# An antibody Fv against a RimM N-terminal domain-containing protein

The target was a RimM N-terminal domain-containing protein from the FCB group of bacteria, possibly a single domain of it. Its site consisted of strands and neighboring loops, with hydrophobic side chains set among charged ones.

Target sequence: MNKVVVRTLKGETIKGYTGDFSRSKPSFLLSSDDGSVRINQIIRLKDLKAVFFVKAFDGNFLYKKKLYFDEDSSYGKRVVVKFKDGEEFIGRVETMHSDSEYSGFFIFPLDTDSNTIRAFILNGSIESIRLYK

Starting Fv: VH: DVQLQESGPSLVKPSQTLSLTCSVTGDSVSKGKWSWIRKFPGNRLEYMGYVGYDGSTFYNPSLKSRISITRDTSKNQYYLDLNSVTTEDTATYYCANDKLEYWGQGTLVTVSA VL: DIVLTQSPATLSVTPGNSVSLSCRASQSVELSVHWYQQKSHESPRLLIKYEFILMSGIPSRFRGRGRGTRFRLSINSVETEDFGMYFCQQTQDEPWTFGGGTKLEIK

Computed backbone of the complex, before any changes:
Amino acid sequence: MNKVVVRTLKGETIKGYTGDFSRSKPSFLLSSDDGSVRINQIIRLKDLKAVFFVKAFDGNFLYKKKLYFDEDSSYGKRVVVKFKDGEEFIGRVETMHSDSEYSGFFIFPLDTDSNTIRAFILNGSIESIRLYK
Amino acid sequence: DVQLQESGPSLVKPSQTLSLTCSVTGDSVSKGKWSWIRKFPGNRLEYMGYVGYDGSTFYNPSLKSRISITRDTSKNQYYLDLNSVTTEDTATYYCANDKLEYWGQGTLVTVSA
Amino acid sequence: DIVLTQSPATLSVTPGNSVSLSCRASQSVELSVHWYQQKSHESPRLLIKYEFILMSGIPSRFRGRGRGTRFRLSINSVETEDFGMYFCQQTQDEPWTFGGGTKLEIK
Repeated sequence: MNKVVVRTLKGETIKGYTGDFSRSKPSFLLSSDDGSVRINQIIRLKDLKAVFFVKAFDGNFLYKKKLYFDEDSSYGKRVVVKFKDGEEFIGRVETMHSDSEYSGFFIFPLDTDSNTIRAFILNGSIESIRLYK
Repeated sequence: DVQLQESGPSLVKPSQTLSLTCSVTGDSVSKGKWSWIRKFPGNRLEYMGYVGYDGSTFYNPSLKSRISITRDTSKNQYYLDLNSVTTEDTATYYCANDKLEYWGQGTLVTVSA
Repeated sequence: DIVLTQSPATLSVTPGNSVSLSCRASQSVELSVHWYQQKSHESPRLLIKYEFILMSGIPSRFRGRGRGTRFRLSINSVETEDFGMYFCQQTQDEPWTFGGGTKLEIK
């Protein structure tokens, strides 16, 4: 089961666990617990900004994001994704796997100390993309 | 979902103003950027310009003195005005949304005496 | 203005074979290259944006690659529905410009 933070296009944040996320399926099951009742819900990819696969739900509030990284990788593209809401994500996109059937792609943060392990970004949430450097 | 449709005359005389309307459904012209593109005989595409959500505009410098792109948010429409046309302005005109993801069907405008 | 040069102008292919279409920019456009298909009597259809992002509903046999000034659109195992015109577009610098197109036609 993966810890995920789901961000919707409407600006909602939903935290929970999933074991069935797939870029080839239109939806996945999110399981969360509010302390008294386990809540299961079906999350549709088309409604999302991104799905963040995280180390911890609350993250490190005091963490300062790294903005500069050594350039050295023969794999993928190092990019800055600017979301329509103004947020930016700096990561690596693998070029051999551009096969999303639901208009999205995986990105891996360049900051290995980030709380985010990887993110699935929905194309509809993107304002622009540029090369990192 | 989002649909765009061009309307206006199919024939315009030289020196007149070409005026087209784009009607938008499924999205609001008060958000994003709204574009005009034209395709000349021979398959050459030219990006003409846009009107933005804040009323700001961008015009292709090749057309800057002749082009105006405006919008009416109450009708959810935006417009192309191209002044002083010549036969070289004969083209198929398309309206399109912010990211050119949704296009109208296009309208052929012939400029002929 | 940034000039986009597409080659070849015409590409004849037998269905089932794979092709690669070229788009070269006169200066760097980073990843701001987008690919469109236009069939006879239709409006342009966005296939790929930002060089690698496949649009919803576009078959996975379409793939973009490149960066900077050299870009390619690959179509694996061409199908009869793929014949038509293909255009690249850059949005790095205004005015946004299109390439001259490549016609993909049956052998």

HC and LC mark the binder's heavy and light chains, each numbered sequentially rather than by an antibody scheme. All structures and outcomes here were predicted computationally, and none was verified by measurement.

## CDR-L1 and CDR-L2 along the target's strands

The first trial changed LC Leu31 to Val in CDR-L1, where the leucine rested against target Lys77 and Leu131. Introducing this substitution kept predicted affinity about the same, and the starting design was retained. Valine reached both residues too, suggesting that a smaller aliphatic side chain could do the same job.

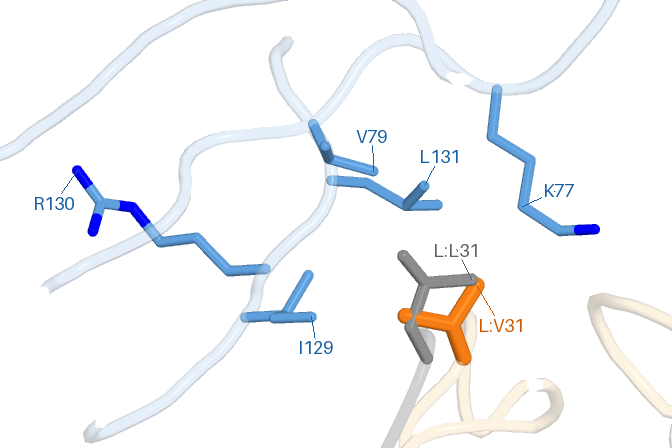
LC Leu31 to Val, with the old side chain gray, the new one orange, and target Lys77, Val79 and Leu131 among the residues in blue. These views use one predicted model apiece and draw its polar contacts as dashes; the text follows the consensus of the predictions, so the two can differ.

The next trial combined LC Leu31 to Asn with LC Tyr50 to Val, replacing a CDR-L2 ring that lay against target Ser128 and Ile129. The call for this pair was that predicted binding went down, and it was dropped. The variant could not be placed reliably on the target. Either substitution might have cost nonpolar packing.

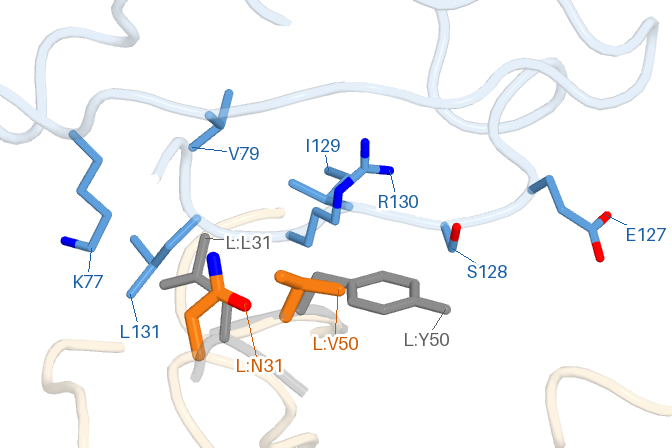
LC Leu31 to Asn and LC Tyr50 to Val, laid onto the earlier design's pose near target Lys77, Ser128, Ile129 and Leu131.

LC Leu31 to Tyr put an aromatic ring at the position beside target Lys77 and Leu131. The prediction was that binding would weaken if tyrosine were introduced, so leucine stayed. No dependable pose emerged, but the ring may have been too bulky for a spot that accepted leucine and valine.

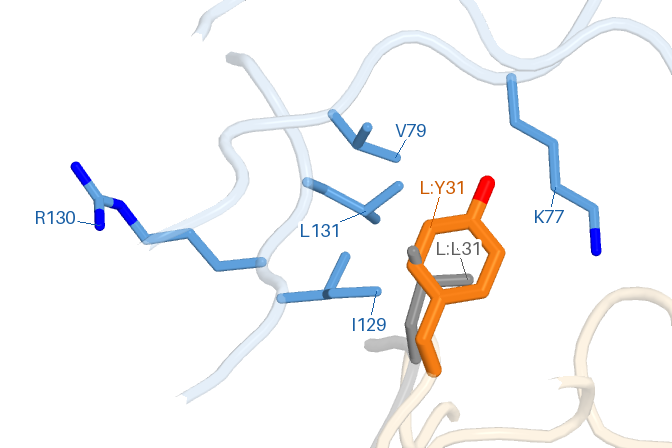
LC Leu31 to Tyr beside target Lys77, Val79 and Leu131.

## The CDR3 loops and the LC contact surface

LC Glu94 to Arg reversed the charge of a CDR-L3 residue that had no lasting contact with the target. With this substitution, predicted binding improved, and the variant became the best design so far. Arginine made no consistent contact either, although hydrogen bonds appeared from LC Lys49 to the backbone of target Ile126 and from LC Arg63 to that of target His97. The effect was presumably indirect, as contacts at the substituted position did not explain it.

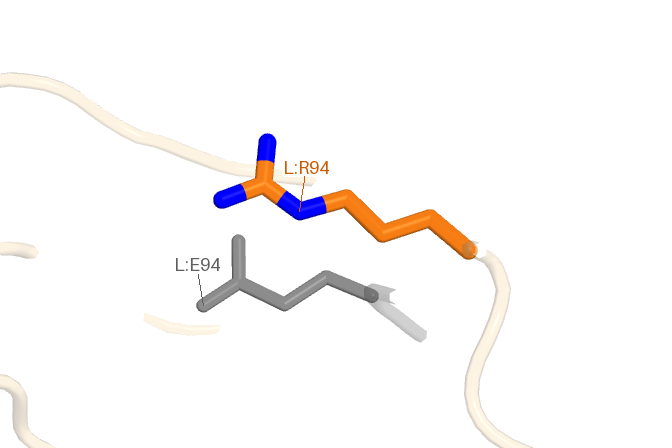
LC Glu94 to Arg, with no target residue near enough to draw.

LC Leu31 to Gly was then paired with LC Phe52 to Leu. The leucine had touched target Lys77 and Leu131, while the CDR-L2 phenylalanine covered target Val93, Phe105 and Ile129. The pair was expected to weaken binding greatly and was discarded. The pose was uncertain, but both substitutions removed hydrophobic surface, a plausible cause.

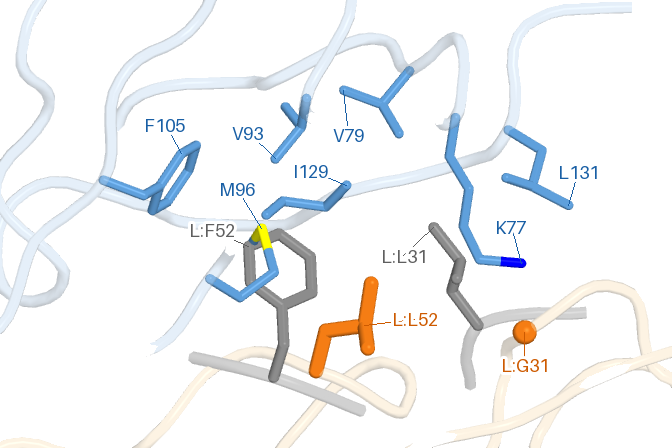
LC Leu31 to Gly and LC Phe52 to Leu near target Lys77, Val93, Phe105, Ile129 and Leu131.

HC Lys99 to Asn altered a CDR-H3 residue that only grazed target Glu127. When it was modeled, the complex was destabilized, so lysine was kept. No reliable structure resulted, though a shorter, neutral side chain would likely forfeit the attraction to the glutamate.

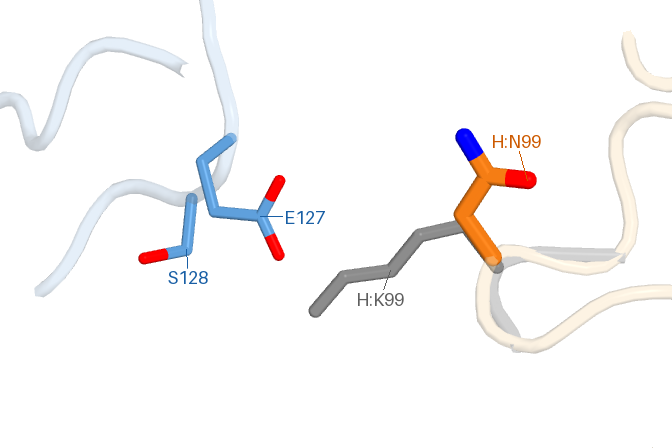
HC Lys99 to Asn, laid onto the earlier design's pose beside target Glu127 and Ser128.

## CDR-L2 and its surroundings

LC Tyr50 to Leu replaced the ring lying on target Ser128 and Ile129, this time as a single substitution. Introducing it sharply lowered predicted affinity, and it was not adopted. The binder's placement became uncertain. A branched leucine probably could not match the broad, flat face that tyrosine offered the strand.

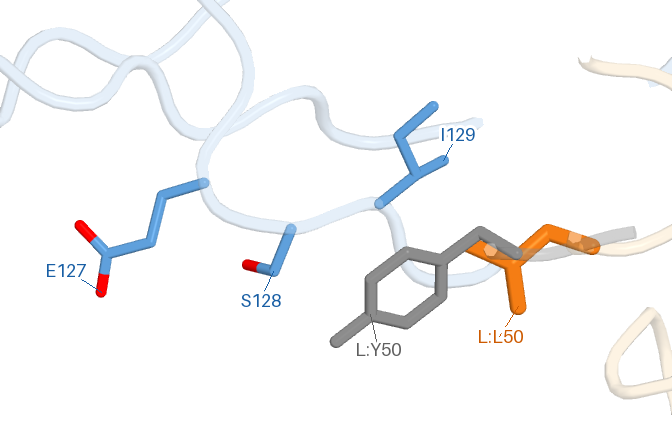
LC Tyr50 to Leu beside target Glu127, Ser128 and Ile129.

Another trial joined LC Leu31 to Asp, at the contact with target Leu131, and LC Leu54 to Gln, at a CDR-L2 residue whose backbone hydrogen-bonded to target Asn123. Here the call was that predicted binding fell steeply, and neither was kept. No trustworthy pose was found. Putting a charge into a nonpolar contact could have been costly, but the two effects were not separated.

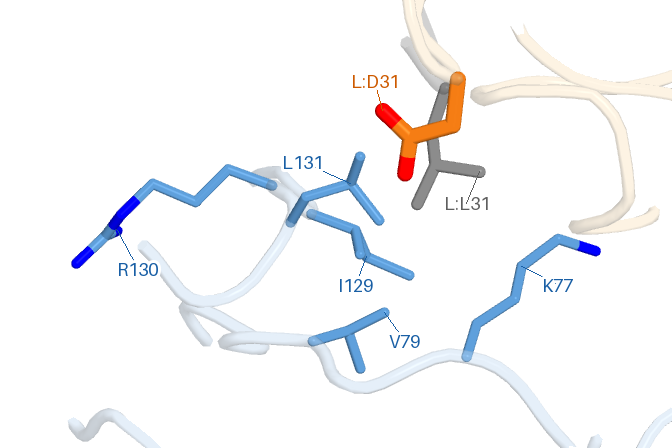
LC Leu31 to Asp, laid onto the earlier design's pose near target Lys77, Arg130 and Leu131.

LC Phe52 to Leu was next tried alone, removing the ring from target Val93, Phe105 and Ile129. If leucine were introduced, the prediction ran, binding would weaken greatly, so it was set aside. The pose was again unresolved. Leucine probably covered too little of this hydrophobic patch, which could also account for the earlier loss when it accompanied LC Gly31.

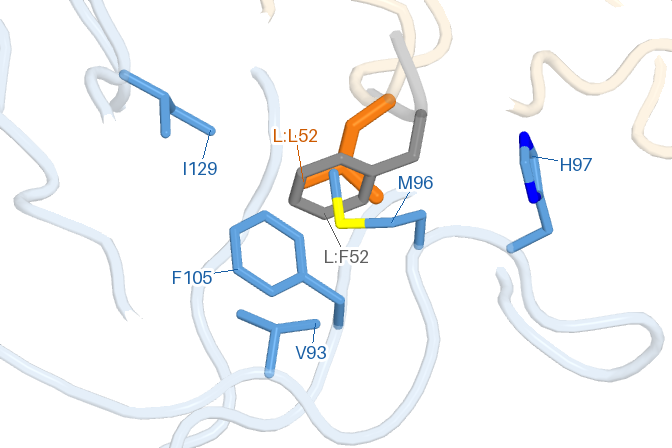
LC Phe52 to Leu near target Val93, Met96, Phe105 and Ile129.

HC Glu101 to Val came together with LC Leu54 to Ile. The CDR-H3 glutamate had brushed target Lys84, and the leucine's backbone had bonded to target Asn123. With this pair, modeled binding weakened, and the best design so far stood. HC Val101 held no steady contact, while LC Ile54 lost the backbone bond and leaned on target His97.

Elsewhere, LC Glu30 gained a hydrogen bond to the backbone of target Leu131 and LC Glu51 packed against target Lys77. However, LC Arg67 came close to that like-charged lysine, and LC Lys49 lost its bond to target Ile126. This suggested an unfavorable shift of the interface, attributable to neither substitution alone.

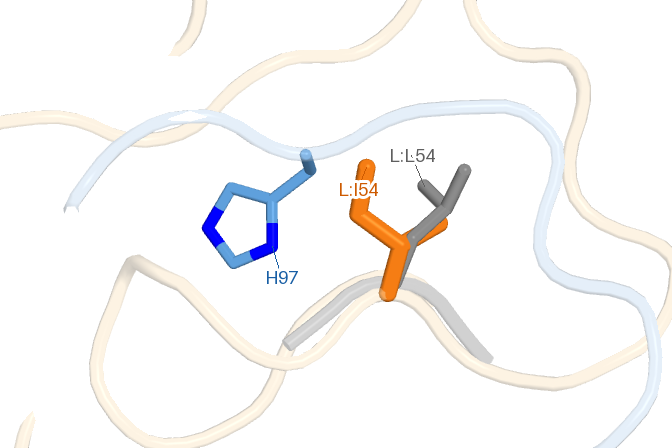
LC Leu54 to Ile beside target His97, with the old binder laid onto the new pose.

LC Phe52 to Trp enlarged the ring facing target Val93, Phe105 and Ile129. It was expected to improve binding greatly and was carried forward alongside LC Arg94. Tryptophan kept those partners and added target Met96. LC Leu31 gained packing against target Ile129 and Arg130, and LC Arg63 moved its hydrogen bond from the backbone of target His97 to the side chain. The progression from leucine through phenylalanine to tryptophan suggested that this patch favored broad aromatic coverage.

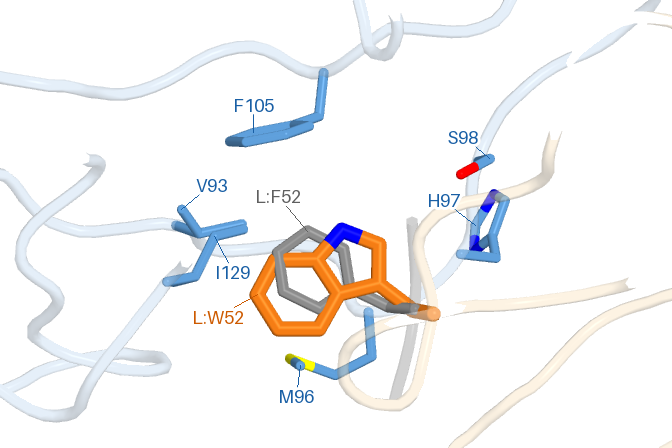
LC Phe52 to Trp among target Val93, Met96, His97, Phe105 and Ile129.

## CDR-L1 and the strand around target Leu131

LC Glu30 to Asp shortened a CDR-L1 side chain resting on target Leu131, while LC Leu54 to Asn changed the residue backbone-bonded to target Asn123. When the pair was modeled, the complex was stabilized, and both entered the best design so far. LC Asp30 packed against target Arg130 and Leu131 and hydrogen-bonded to the latter's backbone, while LC Asn54 preserved the bond to target Asn123. Target His97 traded its bond with LC Arg63 for one with the backbone of LC Gly64. The shorter acid may have fitted the strand more closely, though its contribution was not isolated.

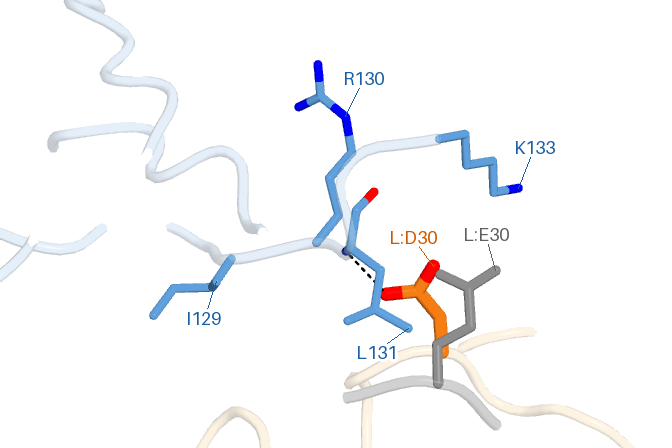
LC Glu30 to Asp beside target Arg130, Leu131 and Lys133.

LC Leu31 to Phe replaced a side chain that by then nestled against target Ile129, Arg130 and Leu131. Introducing it greatly lowered predicted affinity, and leucine remained. The variant had no convincing pose. As with tyrosine, the ring probably crowded the strand.

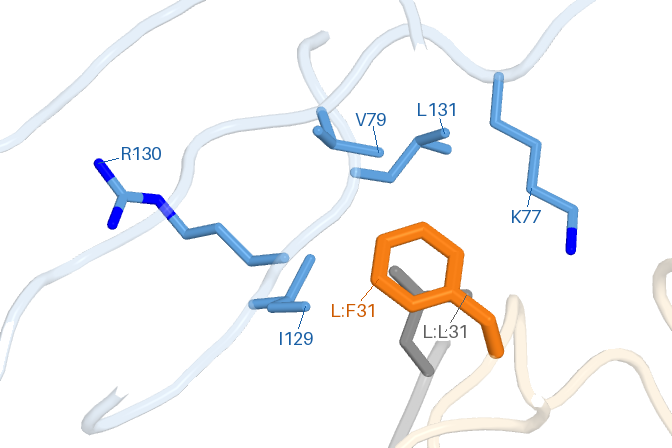
LC Leu31 to Phe near target Lys77, Ile129, Arg130 and Leu131.

LC Asp30 to Glu and LC Trp52 to Phe restored two starting residues. The aspartate had engaged target Arg130 and Leu131, and the tryptophan at this stage touched target Met96, His97, Phe105 and Ile129. The call was that predicted binding went far down, and the pair was rejected.

LC Glu30 still touched target Leu131 and formed a salt bridge with target Lys133, but lacked the backbone bond and the arginine contact. LC Phe52 touched target Val93 in place of Met96 and His97, and the LC Gly64 bond disappeared. The salt bridge apparently could not offset these combined losses.

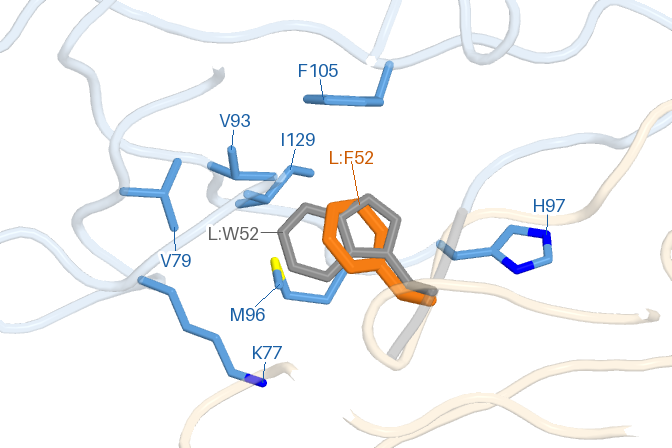
LC Trp52 to Phe among target Val93, Met96, His97, Phe105 and Ile129.

LC Asp30 to His exchanged the acid on target Arg130 and Leu131 for a larger, mostly neutral ring. With histidine, predicted binding weakened greatly, so aspartate stayed. Histidine only skimmed target Leu131, LC Tyr50 lost contact with target Ile129, and LC Gly64 lost its bond to target His97. A short acid here likely helped seat the wider interface.

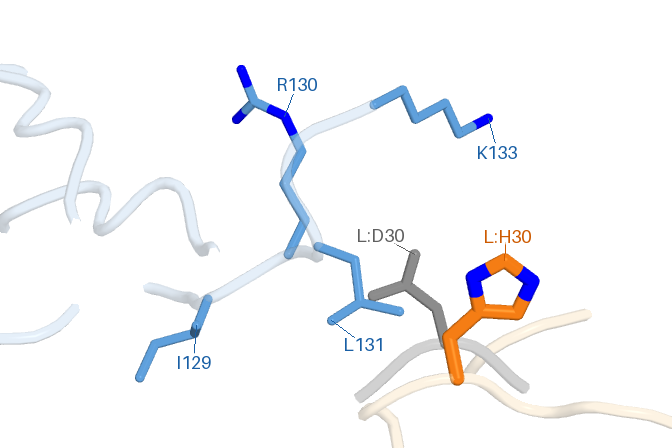
LC Asp30 to His beside target Arg130, Leu131 and Lys133.

## The whole interface

The best design overall carried LC Glu30 to Asp, LC Phe52 to Trp, LC Leu54 to Asn and LC Glu94 to Arg. It was predicted to bind far better than the starting Fv, with a confidently modeled interface.

Final Fv: VH: DVQLQESGPSLVKPSQTLSLTCSVTGDSVSKGKWSWIRKFPGNRLEYMGYVGYDGSTFYNPSLKSRISITRDTSKNQYYLDLNSVTTEDTATYYCANDKLEYWGQGTLVTVSA VL: DIVLTQSPATLSVTPGNSVSLSCRASQSVDLSVHWYQQKSHESPRLLIKYEWINMSGIPSRFRGRGRGTRFRLSINSVETEDFGMYFCQQTQDRPWTFGGGTKLEIK

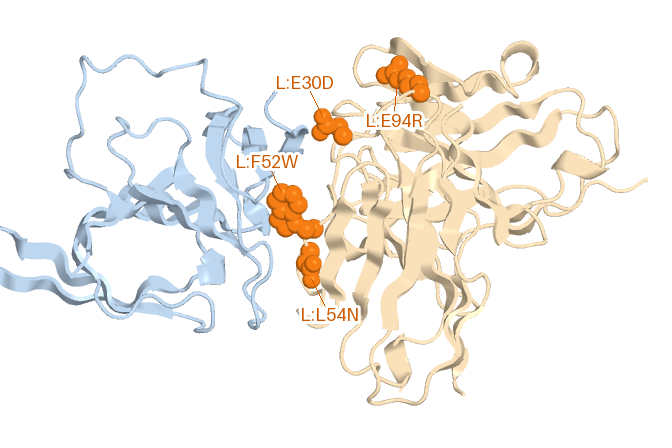
The final complex, with the target pale blue, the binder pale orange and side chains that differ from the start as orange spheres.

The predictions favored an interface carried mainly by CDR-L1 and CDR-L2. They preferred tryptophan at LC 52 over target Met96, Phe105 and Ile129, and tyrosine at LC 50 along target Ser128 and Ile129. Beside target Arg130 and Leu131, they favored a modest aliphatic side chain at LC 31 and aspartate at LC 30. Arginine was preferred at LC 94, for no evident direct reason.

Around these positions, the modeled complex had LC Ile53 packed against target Phe105 and Ile129, and a backbone bond from LC 54 to target Asn123 that either leucine or asparagine supplied. Salt bridges linked HC Lys99, LC Glu51 and LC Arg63 to target Glu127, Lys77 and Asp99, respectively. The predictions argued against aromatic rings at LC 31, leucine at LC 50 or LC 52, histidine at LC 30, and trading HC Lys99 for a neutral asparagine.